Substitutions in a nanobody directed at a phage portal protein

The target was a phage portal protein, or possibly one domain of it; portal proteins form the channel through which DNA enters and leaves the phage head. The chosen site poses a mixed chemical problem. Its helices present a partly nonpolar, partly aromatic surface (His71, Tyr74, Leu75, Leu78), with Phe128 nearby in a loop. Around this lie many acids, including Asp47, Glu124, Asp129, Asp131, Glu134 and Glu138, and the polar residues Asn72, Gln120 and Gln123. Arg51 adds a positive charge close to Asp47. A binder must therefore bury nonpolar side chains while placing its charges with care. The binder was a nanobody, which meets its target mainly through three variable loops, CDR1 to CDR3. Both chains are numbered sequentially from their first residue. All structures, and every change in binding, were computed and not measured.

Target sequence: MSDLSVFFAQNASIEVTEEVVVSERFKAKDSTQPVPWKLRSMTEEEDEYIRKAVTKRVKGKNGVYTTETDHNEYLAKLAVTSVVFPNLKDVDLQKSYGVLGAESLLRKMLLPGEYTTLLQKVQEINGFDKDMNELVDEVKN

Starting nanobody: QVQLQESGGGLVQAGGSLRLSCAASGSELGLLRMGWYRQAPGKQREFVAISKKDKTKQAGSVKGRFTISRDNAKNTVYLQMNSLEPEDTAVYYCNVRLVRFDYWGQGTQVTVSA

A model of the two together, with the target as the first chain:
């Protein structure tokens, strides 16, 4: 087997998915068990699009441009991108909460602690928490 | 935007103690990784300690002597430094990470005299 063939898209696992309990409040009919949410990992390209969407150049006092990032929006977009189920883009689901848009839907659906839990799980499935395990390599330069 | 203000550095004799503080302005308090790095003159910046959620980790050279803690209500991380040695002399930098965005403080000097 050529050493390059394992990297071809048809031979690689493209995304990771995981079921997680975000809230105890959403239960299937006739069940006492909460319905888990399904999350997926995203690509670097997807994260880059999100980062660019929430980062703006602003002209400073001396005419030099700086960047500003809306961190709350970044986290919301990261969550919307990772949630596969429930489908946050479903129009009828959004209408049932009286909102337009997946980000607004999350804020209406979830208690603050549930929203924080979702964001933590989203960071984990996308590998953003690996820093605790890689600290020794981080300081070598 | 996240802005950091370090405090608590200074001059201390070997065997003494200092407490560093770093206050971060911003939101999403429970999601921040907050920590401390240090850089002695002529050396590379090295890891000292980090805290995220309910987990902490310290560099081996400071374990048992330095303790990191945080107050999420104030968005502040602390570094308690005990049994200080001259080798701990460095500029100490606060670091805050939100997912992939890193923010660094200006640094606070810690000098440990023999």
């Amino acid at each position: 087997m050529s050493d390059l063939s394992v990297f071809f898209a048809q031979n690689a696992s493209i995304e990771v998915t995981e079921e997680v309990v975000v809230s105890e409040r959403f239960k299937a009919k006739d069940s006492t068990q909460p319905v888990p949410w399904k999350l997926r990992s995203m690509t670097e390209e997807e994260d880059e699009y999100i980062r660019k969407a929430v980062t703006k150049r602003v002209k400073g006092k001396n005419g030099v441009y700086t960047t500003e990032t809306d961190h709350n929006e970044y986290l919301a977009k990261l969550a919307v991108t990772s949630v596969v189920f429930p489908n946050l883009k479903d129009v009828d689901l959004q209408k049932s909460y009286g909102v337009l848009g997946a980000e607004s839907l999350l804020r209406k659906m979830l208690l603050p602690g549930e929203y924080t839990t979702l964001l933590q799980k989203v960071q984990e499935i996308n590998g953003f928490d690996k820093d605790m395990n890689e600290l020794v390599d981080e300081v070598k330069n | 935007q996240v802005q950091l203000q370090e405090s608590g550095g200074g001059l201390v004799q070997a065997g003494g103690s200092l407490r560093l503080s770093c206050a971060a302005s911003g939101s999403e308090l429970g999601l921040l990784r907050m920590g401390w790095y240090r850089q002695a003159p002529g050396k590379q910046r090295e890891f000292v300690a980090i805290s995220k959620k309910d987990k902490t980790k310290q560099a081996g050279s400071v374990k048992g002597r330095f303790t990191i803690s945080r107050d999420n209500a104030k968005n502040t991380v602390y570094l308690q430094m005990n049994s200080l040695e001259p080798e701990d002399t460095a500029v100490y930098y606060c670091n805050v990470r939100l997912v992939r965005f890193d923010y660094w403080g200006q640094g606070t000097q810690v000098t440990v005299s023999a």

1. The first design carried p.Val99Gly in CDR3. In the starting nanobody, Val99 packed against target residues Tyr74, Leu78, Gln123 and Phe128. The design was predicted to bind more weakly, and the starting nanobody remained the best design so far. Gly99 made a backbone hydrogen bond to Gln123, the modelled pose shifted, and binder Arg100 now packed on Arg51. The likely reason is that glycine has no side chain with which to replace valine's nonpolar contacts.

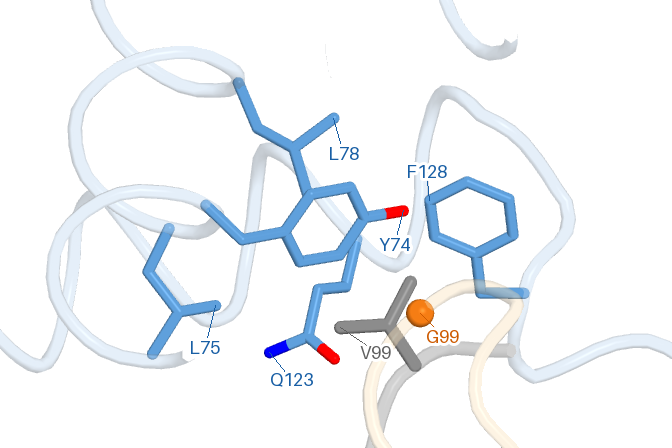
Close-up of p.Val99Gly, with the old side chain in gray, the new residue in orange and target residues Tyr74, Leu75, Leu78, Gln123 and Phe128 in blue. Only one of the repeated predictions is pictured each time, with dashes for its possible hydrogen bonds; the text follows the consensus of the predictions, so the two can differ.

2. The substitution p.Lys55Arg lay in CDR2, where Lys55 had only a marginal contact with target Met132. Predicted binding was essentially unchanged, and the substitution was not kept. Arg55 formed a hydrogen bond to Asn133. Since the positive charge was conserved, a small effect is unsurprising; the added bond apparently counted for little.

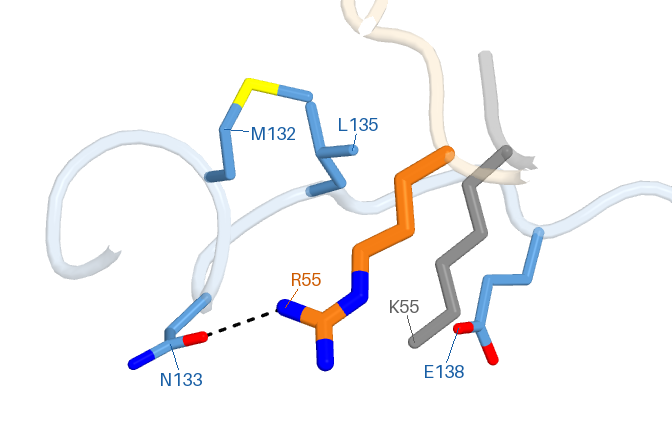
Close-up of p.Lys55Arg with target residues Met132, Asn133, Leu135 and Glu138.

3. Next came p.Thr56Glu, also in CDR2. Thr56 lay at the edge of the interface, just within reach of Met132. The design was predicted to bind about as well as its parent, which stayed in place. Glu56 had the same slight contact with Met132, so the position probably sits too far out for its chemistry to matter much.

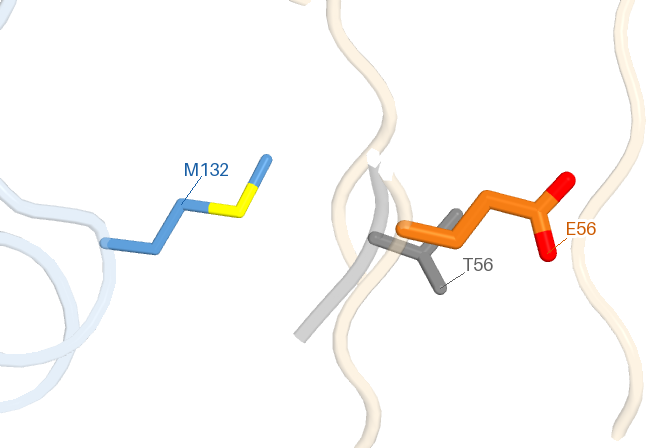
Close-up of p.Thr56Glu with target residue Met132.

4. In CDR3, p.Leu98Lys replaced a nonpolar side chain that packed on His71 and Leu75 of the target. The design was predicted to bind far more weakly and was set aside. The model gave no trustworthy placement for the complex, so no new contacts can be described. A plausible cause is the exchange of a nonpolar group for a charged one beside Leu75.

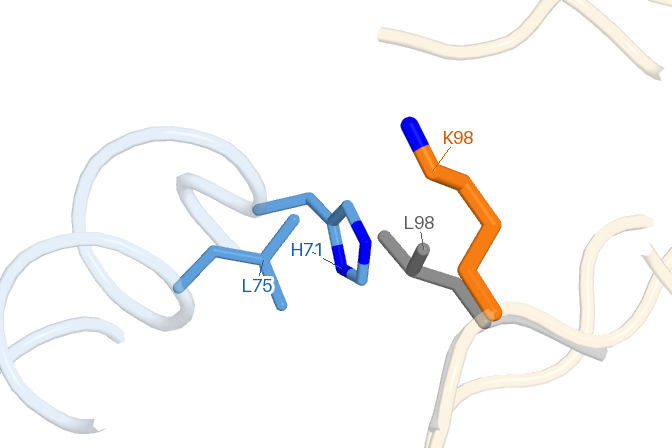
Close-up of p.Leu98Lys with target residues His71 and Leu75.

5. This design combined p.Leu31Phe + p.Arg33Lys in CDR1 with p.Phe101Ser + p.Tyr103Thr in CDR3. Leu31 packed on Leu75 and Leu119, while Arg33 merely grazed Glu138. Phe101 packed on Arg51, Thr69, His71 and Tyr74, and Tyr103 both packed on and hydrogen-bonded to His71. Predicted binding fell by a large margin, and the best design so far did not change. Again the model offered no reliable pose. The loss of two aromatic side chains may have contributed, but the four substitutions cannot be separated.

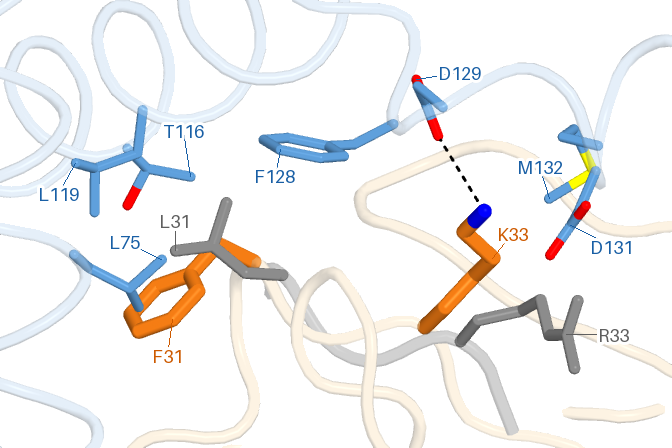
Close-up of p.Leu31Phe and p.Arg33Lys with target residues including Leu75, Leu119, Asp129 and Asp131.

6. Here p.Lys57Leu in CDR2 was joined to p.Leu98Asn + p.Val99Leu + p.Phe101His in CDR3. Lys57 packed on Leu135; Leu98, Val99 and Phe101 still had the contacts described above, spread over His71, Tyr74, Leu75 and their neighbors. The design was predicted to bind far more weakly and was not carried forward. With no dependable pose, the contacts cannot explain the result. Polar asparagine at position 98 may have hurt, though the design does not isolate it.

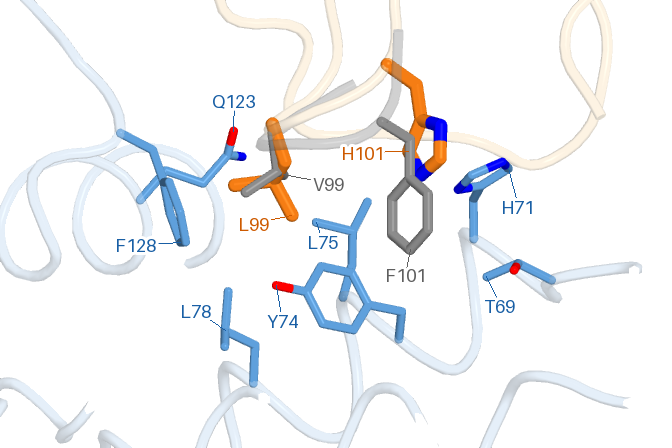
Close-up of p.Val99Leu and p.Phe101His with target residues including Thr69, His71, Tyr74, Leu78 and Phe128.

7. The CDR2 substitution p.Lys52Phe removed a side chain that hydrogen-bonded to Gln123 and formed a salt bridge with Asp129. No real change in binding was predicted, and Lys52 was retained. Phe52 packed on Asp129 and Met132, and the backbone of binder Gly30 gained a hydrogen bond to Gln120. These new contacts may have offset the lost charge pair.

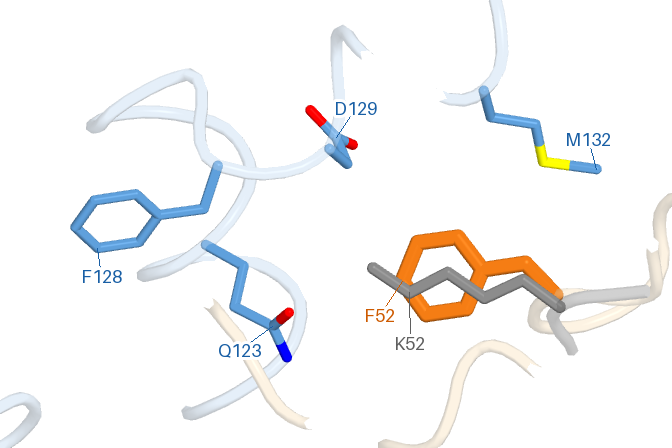
Close-up of p.Lys52Phe with target residues Gln123, Phe128, Asp129 and Met132.

8. Four substitutions were combined across all three loops: p.Leu31Thr + p.Thr56Ala + p.Val99Ala + p.Tyr103Arg. Their original contacts were those already given: nonpolar packing by Leu31 and Val99, a faint touch by Thr56, and packing plus a hydrogen bond to His71 by Tyr103. The design was predicted to bind more weakly, leaving the starting nanobody as the best design so far. Thr31 only skirted Thr116 and Gln120, and Ala56 had no lasting contact. Ala99 lost Leu78 but gained a backbone hydrogen bond to Gln123; Arg103 kept only the hydrogen bond to His71; and Arg100 packed on Arg51. Reduced nonpolar and aromatic packing is a likely cause, shared in unknown proportions.

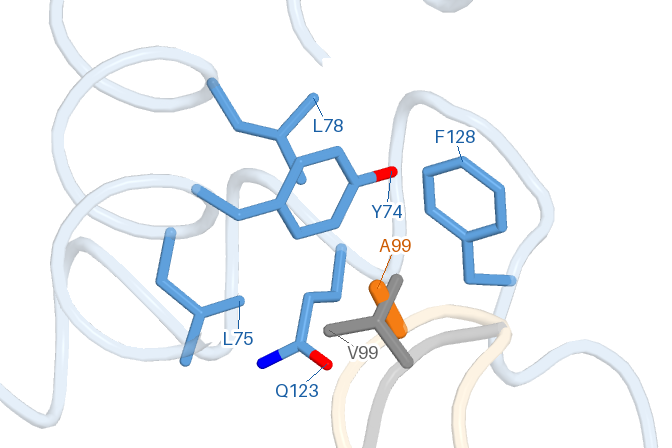
Close-up of p.Val99Ala with target residues Tyr74, Leu75, Leu78, Gln123 and Phe128.

9. This design joined p.Lys53Ala + p.Lys55Arg in CDR2 to p.Val99Gly + p.Arg100Ser in CDR3. Lys53 packed on Gln120, Lys55 was marginal, and Val99 had its nonpolar contacts. Arg100 paired with Glu44 and Asp47 and packed on Phe128, but also lay close to the like-charged Arg51. The design was predicted to bind more tightly. It became the best design so far, and all four substitutions were carried forward. Ala53 scarcely met Gln120, Arg55 formed a salt bridge with Glu124, and Gly99 made a backbone hydrogen bond to Gln123. Ser100 hydrogen-bonded to Asp47, Arg51 and Tyr74, with a further backbone bond to Tyr74, and packed on Phe128; binder Val2 now packed on His71. Relief of the repulsion at Arg51 may have helped. Neither p.Lys55Arg nor p.Val99Gly had improved the starting nanobody alone, so the gain must depend on the other substitutions or on the combination.

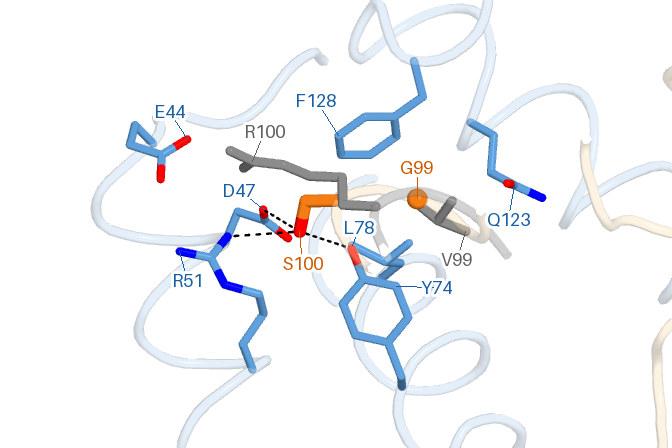
Close-up of p.Arg100Ser and p.Val99Gly with target residues including Asp47, Arg51, Tyr74, Gln123 and Phe128.

10. On this new background, p.Ser100Asp altered the CDR3 residue whose hydrogen bonds reached Asp47, Arg51 and Tyr74. Predicted binding was weaker, and Ser100 was kept. Asp100 formed a salt bridge with Arg51 and retained the backbone bond to Tyr74 and the packing on Phe128. However, it sat near Glu44 and Asp47, and binder Arg97 lost its salt bridge with Asp131. Repulsion between the acids probably outweighed the attraction to Arg51.

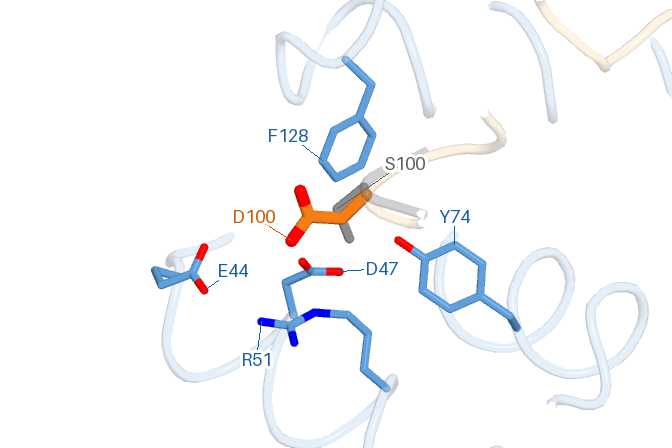
Close-up of p.Ser100Asp with target residues Glu44, Asp47, Arg51, Tyr74 and Phe128.

11. The substitution p.Glu28Leu fell in CDR1, where Glu28 now had only a slight contact with Asn72. The design was predicted to bind more tightly, and Leu28 joined the best design so far. Leu28 itself did little, grazing His71 and Asn72. The pose shifted, however: the backbones of Ser27 and Leu29 gained hydrogen bonds to Asn72, and that of Gly30 gained one to Gln123. Leu31 lost its packing on Leu119 and Gln120, and Ile50 its packing on Met132. The benefit may come from the rearranged loop, since the direct contacts of residue 28 do not account for it.

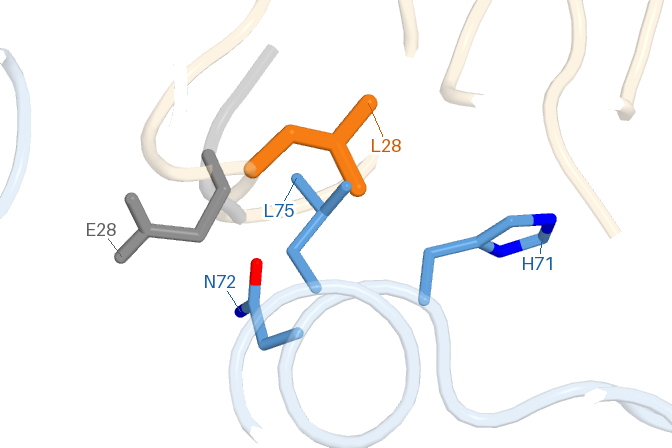
Close-up of p.Glu28Leu with target residues His71, Asn72 and Leu75.

12. In CDR2, p.Lys57Asn replaced a lysine that at this stage made only a weak contact with Glu138. Binding was predicted to stay much the same, and Lys57 remained. Asn57 hydrogen-bonded to the backbone of Glu134 and Glu138 and packed on Asp137 and Glu138, while Phe47 packed on Glu134. Lys52 exchanged its salt bridge with Asp129 for a hydrogen bond to that residue's backbone. The new polar contacts may simply have balanced this loss of charge pairing.

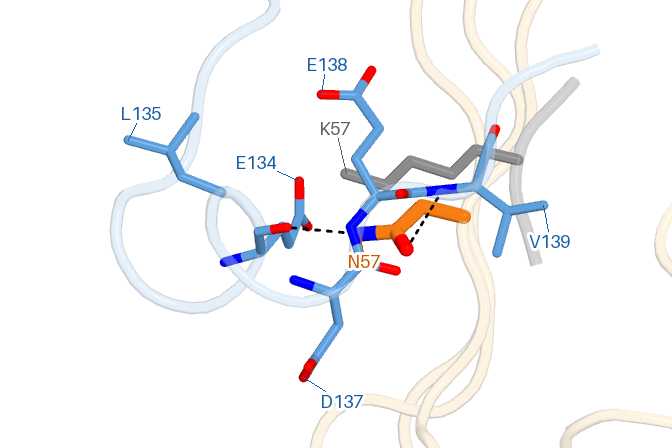
Close-up of p.Lys57Asn with target residues Glu134, Leu135, Asp137, Glu138 and Val139.

13. The CDR3 substitution p.Leu98Ile exchanged one nonpolar side chain for another of the same size but different shape. Leu98 packed on His71 in the current pose. The design was predicted to bind more tightly, and Ile98 was carried forward. It packed on both His71 and Leu75, which suggests a better nonpolar fit.

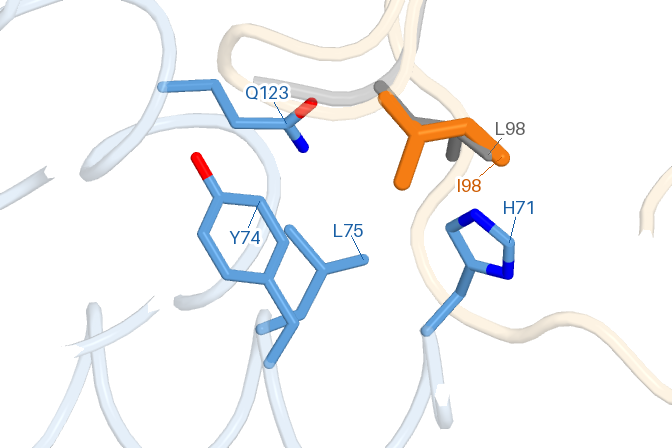
Close-up of p.Leu98Ile with target residues His71, Tyr74, Leu75 and Gln123.

14. With p.Asp102Glu, the change fell on a CDR3 residue that had no lasting contact with the target. The prediction showed no meaningful difference, and Asp102 was retained. Glu102 also stayed clear of the target, although binder Arg33 now packed on Asp131. Conserved charge and the absence of direct contact both fit the result.

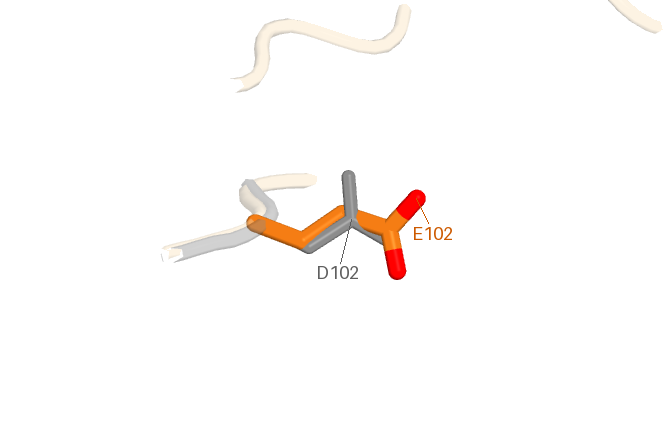
Close-up of p.Asp102Glu, with no target residue close enough to be drawn.

15. The substitution p.Lys52Phe was made again, now on the improved background. Lys52 packed on Asp129, formed a salt bridge with it and hydrogen-bonded to its backbone. Predicted binding was once more about equal, and the lysine stayed. Phe52 packed on Gln120, Gln123, Glu124 and Asp129, and in a shifted pose Leu31 packed on Leu75, Thr116 and Leu119. In exchange, Val2 lost His71, and the backbones of Ser27 and Leu29 lost their bonds to Asn72. Gains in packing probably compensated for the lost polar contacts.

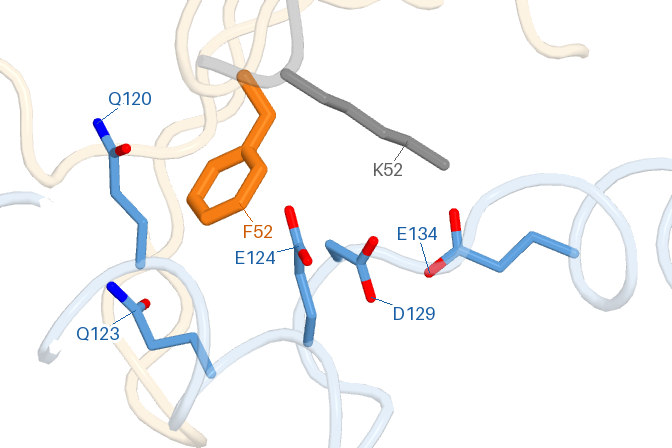
Close-up of p.Lys52Phe on the later background, with target residues Gln120, Gln123, Glu124, Asp129 and Glu134.

16. The last design combined p.Gly30Arg + p.Leu31Ser + p.Leu32Phe in CDR1 with p.Lys57Gln in CDR2. The backbones of Gly30 and Leu31 hydrogen-bonded to Gln123 and Gln120. Leu32 packed on Gln120, Gln123, Glu124 and Asp129, and Lys57 formed a salt bridge with Glu138. The design was predicted to bind more weakly and was not adopted. Arg30 and Gln57 had no lasting contact, Ser31 only brushed Thr116 and Leu119, and Phe32 moved to Leu75. Arg33 gained a salt bridge with Asp129 and packing on Met132, but the contacts of Val2, Ser27 and Leu29 were lost. Those same losses had accompanied p.Lys52Phe without a predicted penalty, so they are not a sufficient explanation; the disrupted CDR1 contacts may have added to them.

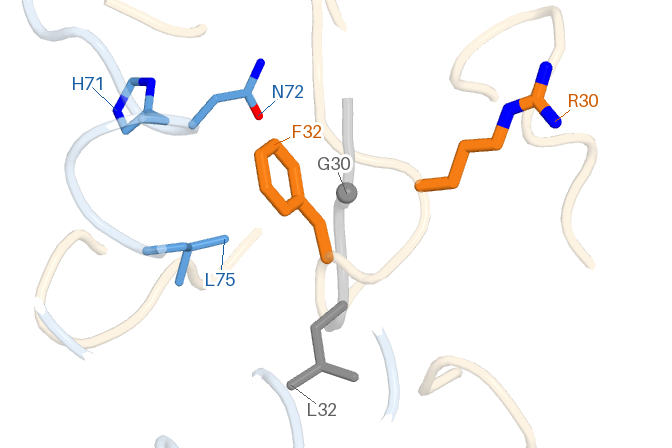
Close-up of p.Leu32Phe and p.Gly30Arg, with the old binder laid onto the new pose and target residues His71, Asn72 and Leu75.

The best design overall was therefore the one reached with p.Leu98Ile. Relative to the starting nanobody it carried p.Glu28Leu + p.Lys53Ala + p.Lys55Arg + p.Leu98Ile + p.Val99Gly + p.Arg100Ser, and it was predicted to bind far more tightly.

Final nanobody: QVQLQESGGGLVQAGGSLRLSCAASGSLLGLLRMGWYRQAPGKQREFVAISKADRTKQAGSVKGRFTISRDNAKNTVYLQMNSLEPEDTAVYYCNVRIGSFDYWGQGTQVTVSA

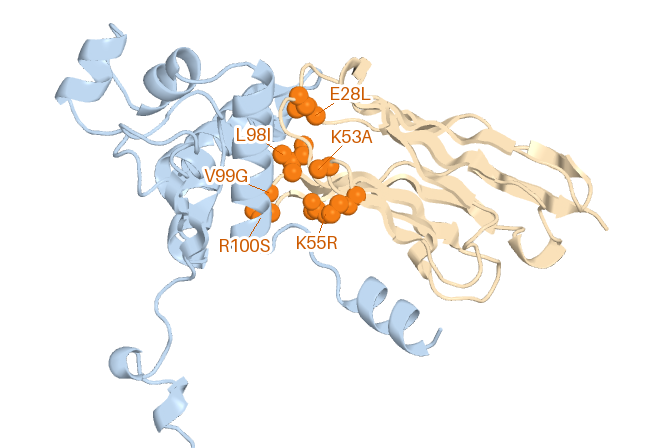
The whole final complex, with the target in pale blue, the binder in pale orange and the side chains that differ from the start shown as orange spheres.

Taken together, the predictions favor a CDR3 that is nonpolar at position 98, small and uncharged at position 100, and aromatic at positions 101 and 103. At 98, isoleucine was preferred to leucine beside His71 and Leu75, and lysine was strongly disfavored. At 100, serine suited the mixed charges of Asp47 and Arg51 better than aspartate did; its advantage over arginine was seen only in a combination. Phe101 and Tyr103 cover His71 and its neighbors. Designs that replaced them were predicted to be weaker, but always alongside other substitutions. Glycine at 99 was unfavorable alone in the starting nanobody, yet was part of the improved combination, so its value appears to depend on context.

In CDR1, leucine was favored over glutamate at position 28, perhaps through the loop's backbone contacts with Asn72 and Gln123. The predictions also advise caution in changing residues 30 to 32 together. Around the acidic rim, Arg33, Arg55, Lys57 and Arg97 supply positive charge toward Glu124, Asp131, Glu134 and Glu138, although their individual worth was not established. Single changes at 52, 55, 56, 57 and 102 made little difference, so these positions appear tolerant of the residues tried. The main things to avoid are a charged side chain at position 98 and an added acid at position 100, near Glu44 and Asp47.